User: The binder, an antibody Fv, covers a helix and the adjoining loop of a bacterial CopG family transcriptional regulator.

Target: MPTKSTKQEKNEKKYSNNIYVSPEPRKKLEEIVTEIGYKNGKVMAASAFVRYLIENYGEQAKKKILNNG

Starting binder: VH: QVQLVESGGGVVQPGRSLRLSCAASGFTSSSAFSHWVRQAPGKGLEWVAVITGSTDTKYYTDSVKGRFTISRDNSKNTLYLQMNTLRAEDTAVYYCARIDLYRDGDYITLKEVWGKGTTVTVSS VL: DIQMTQSPSSLSASVGDRVTITCRASQSIRRLLNWYQQKPGKAPKLLIYAASTLQSGVPSRFSGSGSGTDFTLTISSLQPEDFATYYCQQDLKYPWTFGGGTKVEIK

Backbone model:
């Protein structure tokens, strides 16, 4: 069987993997991902949804915050 | 073990208003859909309205839009349906129902609980 | 809106019979179809969600199948307490819509 690489890049540890979200927005996040998981038939991790938002809506959010609030 | 009890039904004339209440008891999570379903005499089920547990987003069937408002008071564990400008076709038994979603390993499971219904009769 | 068409509208059957009820959606609802049982004067009771998943406490003689637009509820051996009206319902899109119902009567 091929062995998998165990070498990890040193740069992977420059940022914390955890972001604090206050209780009310966190609850909303969890409820959103739970509904998506039900409708898709597979649990969605909260981090997966956050990544989706960043990748697909991050620029839009930035522009709104900078230009019209 | 969640139990739902509707109240506020009655006999009213067209154009009048009623407010239905749905009180929940037992252990309840903060995460649920809450919705109203009605059944006219001798007819099938018709979904009326829902309020989401996370964003308080509200959706309505077309025949009640602008006349009915769904709302929730979490401090009282009570769901409401404000029904304005009632019409004869609103005559029905009104059920409240609560949908809870739970993580179970890699899947989401659903539990739904219904009240016994409250009767609204709109006639002159 | 997604229209749900049930058939038959009624049927007569004997205890022990295998009963099949069908539901068709006007567009794909993936697997997001629920089945309810309702007895006269009572609230509906959820039997099956997500096309085939039994709610806790529902007897194993009930089963659901299908995906997309065509769905089936099967009662493998009808019992006296199963005489009721059955409804399908989609919960993919608002408004959530019910089928017209299937009344199962004793023969």
């Amino acid at each position: 069987m091929p062995t998998k690489s165990t070498k990890q890049e040193k740069n992977e540890k420059k940022y914390s993997n955890n972001i604090y979200v206050s209780p009310e927005p966190r609850k909303k996040l969890e409820e959103i991902v739970t509904e998506i998981g039900y409708k898709n038939g597979k649990v969605m991790a909260a981090s997966a949804f956050v990544r989706y938002l960043i990748e697909n809506y991050g620029e839009q959010a930035k522009k709104k915050i900078l230009n019209n609030g | 073990q969640v139990q739902l009890v509707e109240s506020g039904g009655g006999v009213v004339q067209p154009g009048r208003s009623l407010r239905l209440s749905c009180a929940a008891s037992g252990f309840t999570s903060s995460s649920a859909f809450s919705h109203w379903v009605r059944q006219a005499p001798g007819k099938g089920l018709e979904w009326v309205a829902v309020i989401t547990g996370s964003t308080d987003t509200k959706y309505y069937t077309d025949s009640v839009k602008g006349r009915f408002t769904i709302s929730r008071d979490n401090s009282k564990n009570t769901l409401y349906l404000q029904m304005n400008t009632l019409r004869a076709e609103d005559t029905a038994v009104y059920y409240c129902a609560r949908i809870d979603l739970y993580r179970d390993g890699d899947y989401i499971t659903l539990k739904e609980v219904w009240g016994k219904g409250t009767t609204v009769t709109v006639s002159s | 809106d997604i229209q749900m068409t049930q058939s038959p509208s009624s049927l007569s059957a004997s205890v022990g019979d295998r009963v099949t009820i069908t539901c068709r959606a006007s567009q794909s609802i993936r697997r997001l179809l629920n089945w309810y049982q309702q007895k006269p004067g009572k609230a509906p009771k959820l039997l099956i969600y997500a096309a085939s998943t039994l709610q806790s406490g529902v007897p194993s003689r009930f089963s659901g199948s299908g995906s997309g637009t065509d769905f089936t509820l099967t009662i493998s051996s009808l019992q006296p307490e199963d005489f009721a009206t059955y409804y399908c319902q989609q919960d993919l899109k608002y408004p959530w819509t019910f089928g017209g119902g299937t009344k199962v009567e004793i023969k």

Model: That surface runs from Lys27 to Val43. Numbering is sequential along each chain; binder residues are marked heavy or light, and the rest are the target's. All structures and outcomes here are predictions, untested by experiment. Each step is compared with the parent, the best design so far.

User: Heavy Thr52, in CDR-H2, has no steady contact. Would heavy Thr52 to Lys change binding?

Model: Yes, predicted binding is stronger. The lysine forms a salt bridge with Glu35, the likely source of the gain. This becomes the parent.

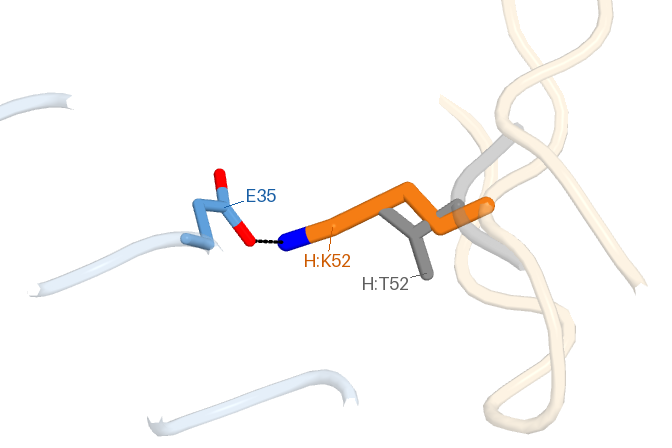
Heavy Thr52 to Lys near Glu35, with the old side chain gray, the new one orange and target residues blue. The close-ups each come from a single predicted structure, whose polar contacts are dashed; the text counts only contacts that most of the models share.

User: In CDR-H3, heavy Arg103 pairs with Glu30, rests on Val43 and hydrogen-bonds to Met44's backbone; heavy Tyr107 grazes Val43. Would heavy Arg103 to Tyr with heavy Tyr107 to Ile beat the parent?

Model: Probably not; they come out about even, so the parent stays. Of those contacts, only heavy Tyr103 on Val43 remains, suggesting the arginine's polar bonds add little.

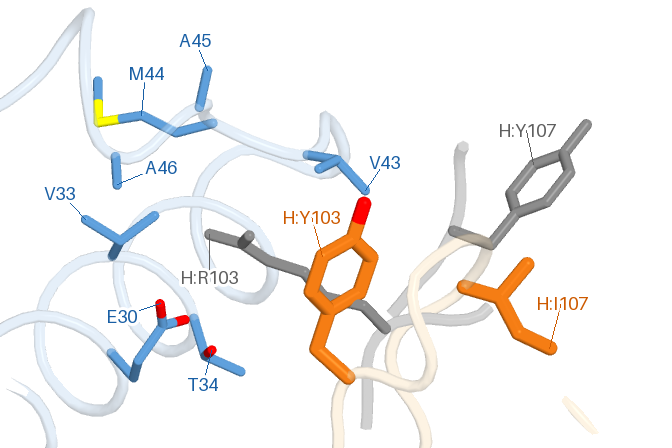
Heavy Arg103 to Tyr and Tyr107 to Ile near Glu30, Val43 and Met44.

User: Heavy Ser31, in CDR-H1, brushes Lys27; heavy Ser54 hydrogen-bonds to Glu31. What do heavy Ser31 to Val and heavy Ser54 to His do to the complex?

Model: They strengthen it, by prediction, and both carry forward. Valine packs against Glu30, Glu31 and Thr34; histidine lies on Lys27 and Lys28, keeping a backbone bond to Glu31. Covering more helix probably helps, though neither mutation can be credited alone.

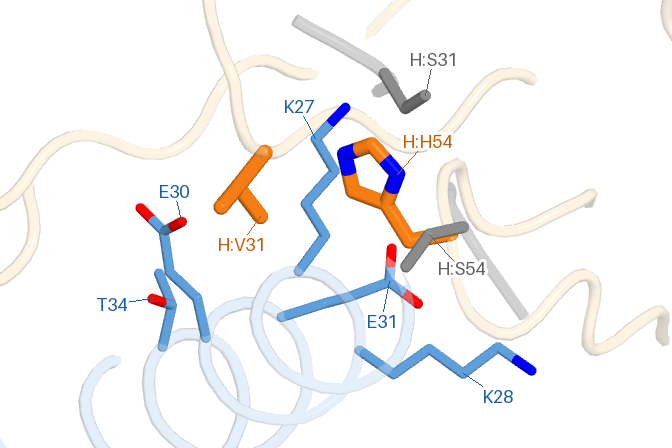
Heavy Ser31 to Val and Ser54 to His near Lys27, Lys28, Glu30, Glu31 and Thr34.

User: Heavy Thr55 touches Lys28 and Ile32 and hydrogen-bonds twice to Glu31; light Leu92 has a backbone bond with Lys39. Is the target held less tightly after heavy Thr55 to Val and light Leu92 to Arg?

Model: Yes, far less tightly in the prediction. Valine lacks the hydroxyl for one Glu31 bond, while arginine loses the Lys39 bond and brings like charges together. Either could be responsible.

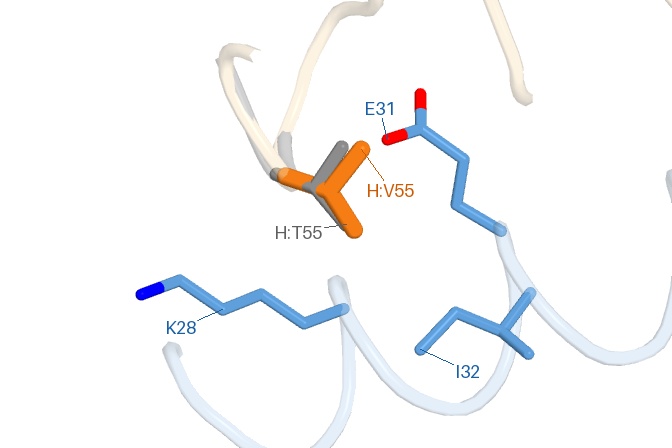
Heavy Thr55 to Val near Lys28, Glu31 and Ile32.

User: Heavy Ile108 sits against Thr34, Gly37, Tyr38 and Val43. What is the net effect of heavy Ile108 to Val?

Model: Essentially none is predicted, so isoleucine stays. Valine loses only Val43, and the remaining nonpolar packing apparently suffices.

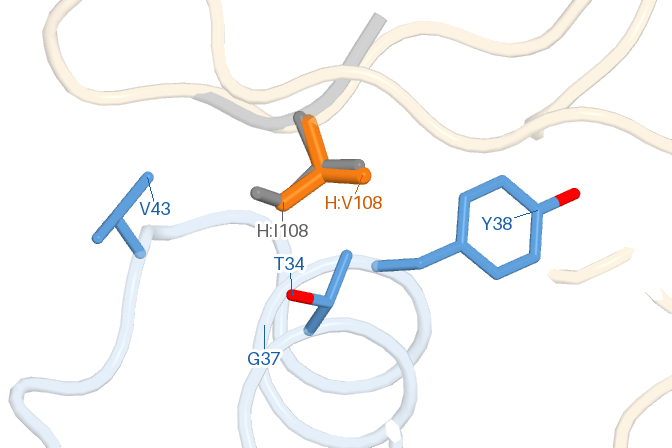
Heavy Ile108 to Val near Thr34, Gly37, Tyr38 and Val43.

User: Light Ala50, in CDR-L2, just reaches Tyr38. Is light Ala50 to Gly bad news?

Model: No, it is predicted to be neutral, and the parent stands. Glycine also skims Tyr38, so the methyl seems to contribute little.

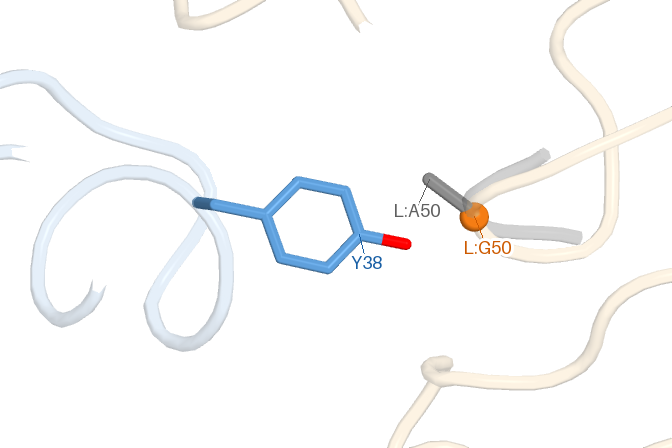
Light Ala50 to Gly near Tyr38.

User: Back at heavy Thr55, against Lys28, Glu31 and Ile32, would heavy Thr55 to Gly change binding?

Model: Yes, predicted binding is weaker. Glycine gives up the packing and both hydrogen bonds, and heavy His54 slips off Lys28. Threonine likely helps brace this loop against the helix.

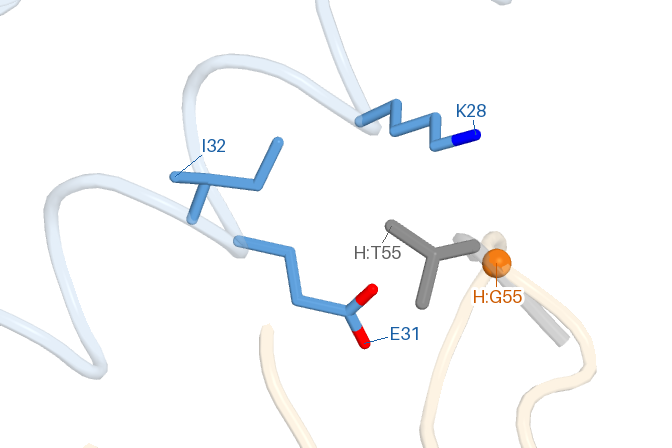
Heavy Thr55 to Gly near Lys28, Glu31 and Ile32.

User: Heavy Lys52 pairs with Glu35. Would heavy Lys52 to Arg outdo the parent?

Model: Probably not; it is predicted to fall short. Arginine keeps the salt bridge but comes close to Lys39, which may repel it.

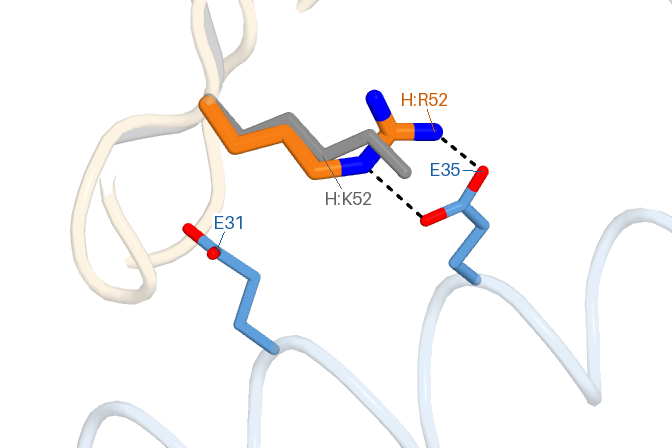
Heavy Lys52 to Arg near Glu31 and Glu35.

User: Light Tyr49, a framework residue, leans on Tyr38. What does light Tyr49 to Arg do to the complex?

Model: It is predicted to weaken it greatly. No reliable placement emerges, so the reason is uncertain, but a charged side chain may be a poor substitute for ring packing.

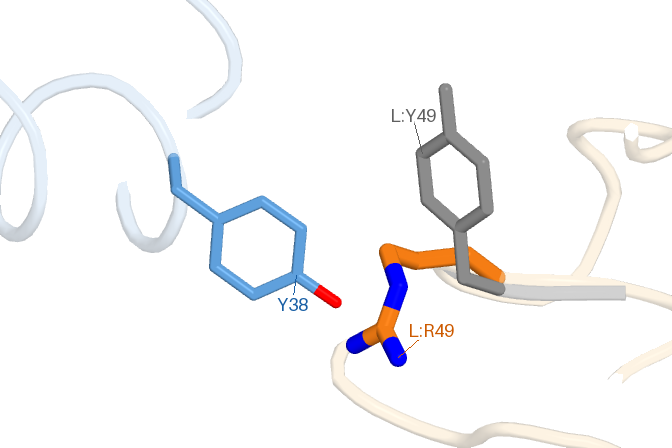
Light Tyr49 to Arg near Tyr38, with the variant laid onto the parent's pose.

User: Heavy Lys52 bridges to Glu35, and heavy Asp106 bonds backbone to backbone with Val43. Do heavy Lys52 to Thr and heavy Asp106 to Asn loosen the hold?

Model: Yes, the modelled hold is looser. Asparagine keeps the backbone bond, but threonine only grazes Glu31. The lost salt bridge is the likelier cause, consistent with the first step.

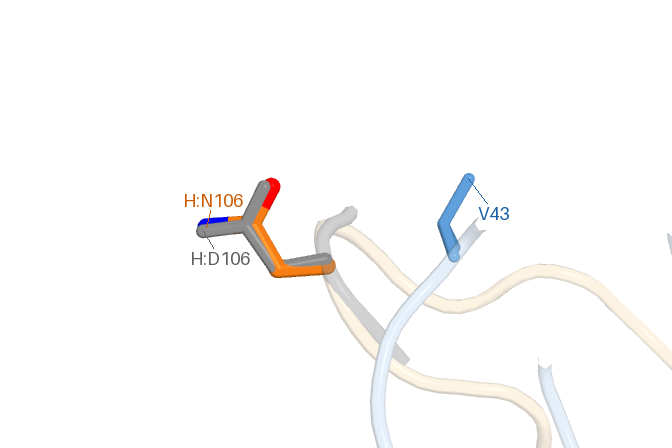
Heavy Asp106 to Asn near Val43.

User: Heavy Arg103 rests on Val43, and light Leu32 on Tyr38 and Lys39. What is the net effect of heavy Arg103 to Phe with light Leu32 to Phe?

Model: A large predicted loss. Heavy Phe103 still meets Val43, but light Phe32 loses Tyr38, and Lys39's backbone bond shifts from light Leu92 to light Asp91. An earlier variant tolerated a ring at heavy 103, so suspicion falls on the light mutation, without proof.

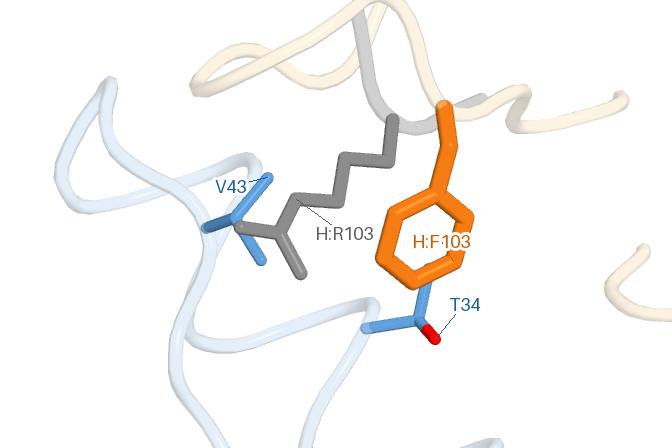
Heavy Arg103 to Phe near Thr34 and Val43, with the parent laid onto the new pose.

User: Heavy His54 lies on Lys27 and Lys28; heavy Tyr107 brushes Gly41 and Val43. Are heavy His54 to Tyr and heavy Tyr107 to Ala bad news?

Model: No, predicted binding rises, making this the parent. Heavy Tyr54 keeps histidine's contacts and adds packing on Glu31, while alanine hardly meets Val43. Light Asp91 loses a hydrogen bond to Tyr38. The larger ring plausibly helps, but its effect isn't isolated.

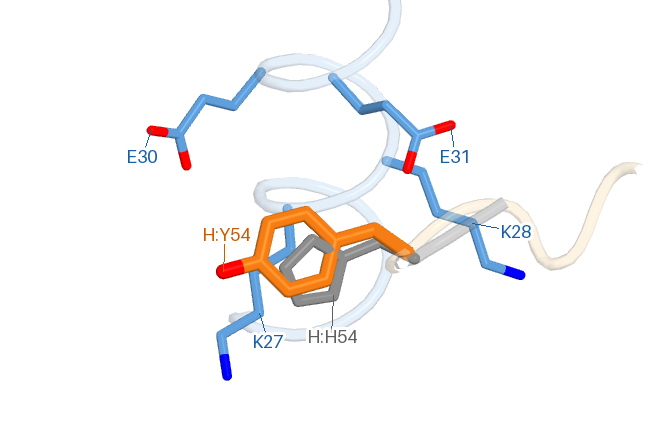
Heavy His54 to Tyr near Lys27, Lys28 and Glu31.

User: Heavy Tyr54 covers Lys27, Lys28 and Glu31, and light Tyr49 meets Tyr38. Would heavy Tyr54 to Thr with light Tyr49 to Arg change binding?

Model: Yes, predicted binding is far weaker, with no dependable pose. The light mutation did comparable harm alone, so this says little about threonine.

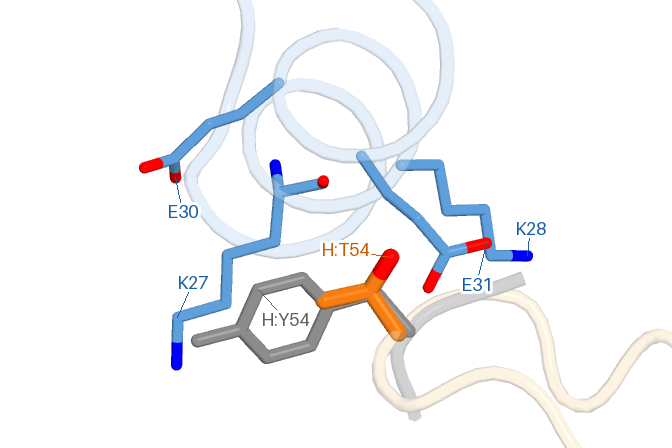
Heavy Tyr54 to Thr near Lys27, Lys28 and Glu31, with the variant laid onto the parent's pose.

User: Heavy Ile108 still contacts Thr34, Gly37, Tyr38 and Val43. Would heavy Ile108 to Asn beat the parent?

Model: Probably not; the prediction is worse. Asparagine hydrogen-bonds to Gly37's backbone but leaves Thr34 and Val43, and heavy Asp106 loses its Val43 bond. Given valine's result, this spot seems to prefer nonpolar side chains.

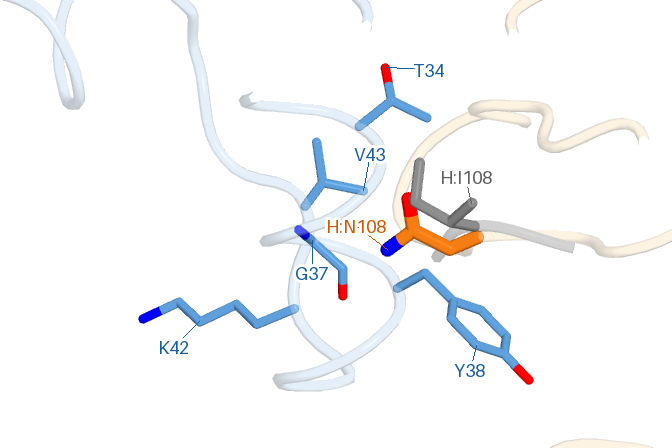
Heavy Ile108 to Asn near Thr34, Gly37, Tyr38 and Val43.

User: Heavy Asp106 has its backbone bond with Val43, which heavy Ala107 skims. What do heavy Asp106 to Tyr and heavy Ala107 to Ile do to the complex?

Model: Nothing notable is predicted, so the parent stays. The backbone bond persists, light Asp91 regains its Tyr38 bond, and isoleucine only brushes Gly41 and Val43. Both side chains appear peripheral.

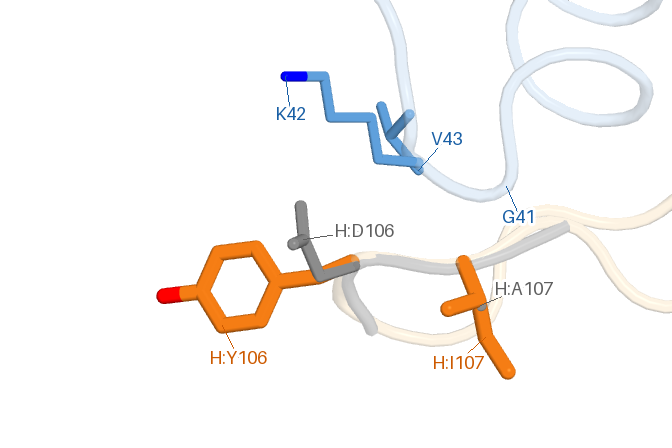
Heavy Asp106 to Tyr and Ala107 to Ile near Gly41 and Val43.

User: Which design is best overall?

Model: The one with heavy Val31, Lys52, Tyr54 and Ala107. It is predicted to bind far better than the start, with moderate confidence in the interface.

Final binder: VH: QVQLVESGGGVVQPGRSLRLSCAASGFTSSVAFSHWVRQAPGKGLEWVAVIKGYTDTKYYTDSVKGRFTISRDNSKNTLYLQMNTLRAEDTAVYYCARIDLYRDGDAITLKEVWGKGTTVTVSS VL: DIQMTQSPSSLSASVGDRVTITCRASQSIRRLLNWYQQKPGKAPKLLIYAASTLQSGVPSRFSGSGSGTDFTLTISSLQPEDFATYYCQQDLKYPWTFGGGTKVEIK

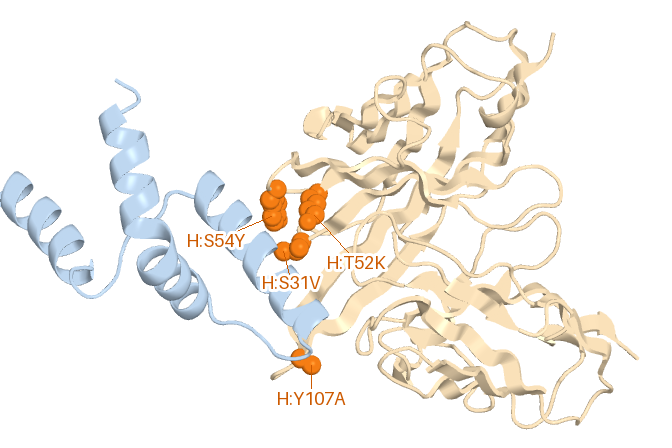
The whole final complex, with the target pale blue, the binder pale orange and side chains differing from the start as orange spheres.

User: What does this target want from a binder?

Model: Along the helix, the predictions favor lysine at heavy 52 opposite Glu35 and threonine at heavy 55 bonding to Glu31. They also favor valine at heavy 31 and tyrosine at heavy 54, though each arrived with another mutation. Around Tyr38, they favor isoleucine or valine at heavy 108, tyrosine at light 49 and, less certainly, leucine at light 32 and 92. Heavy 103, 106 and 107 and light 50 look more forgiving. They disfavor arginine at heavy 52 or light 49, glycine at heavy 55 and polar asparagine at heavy 108.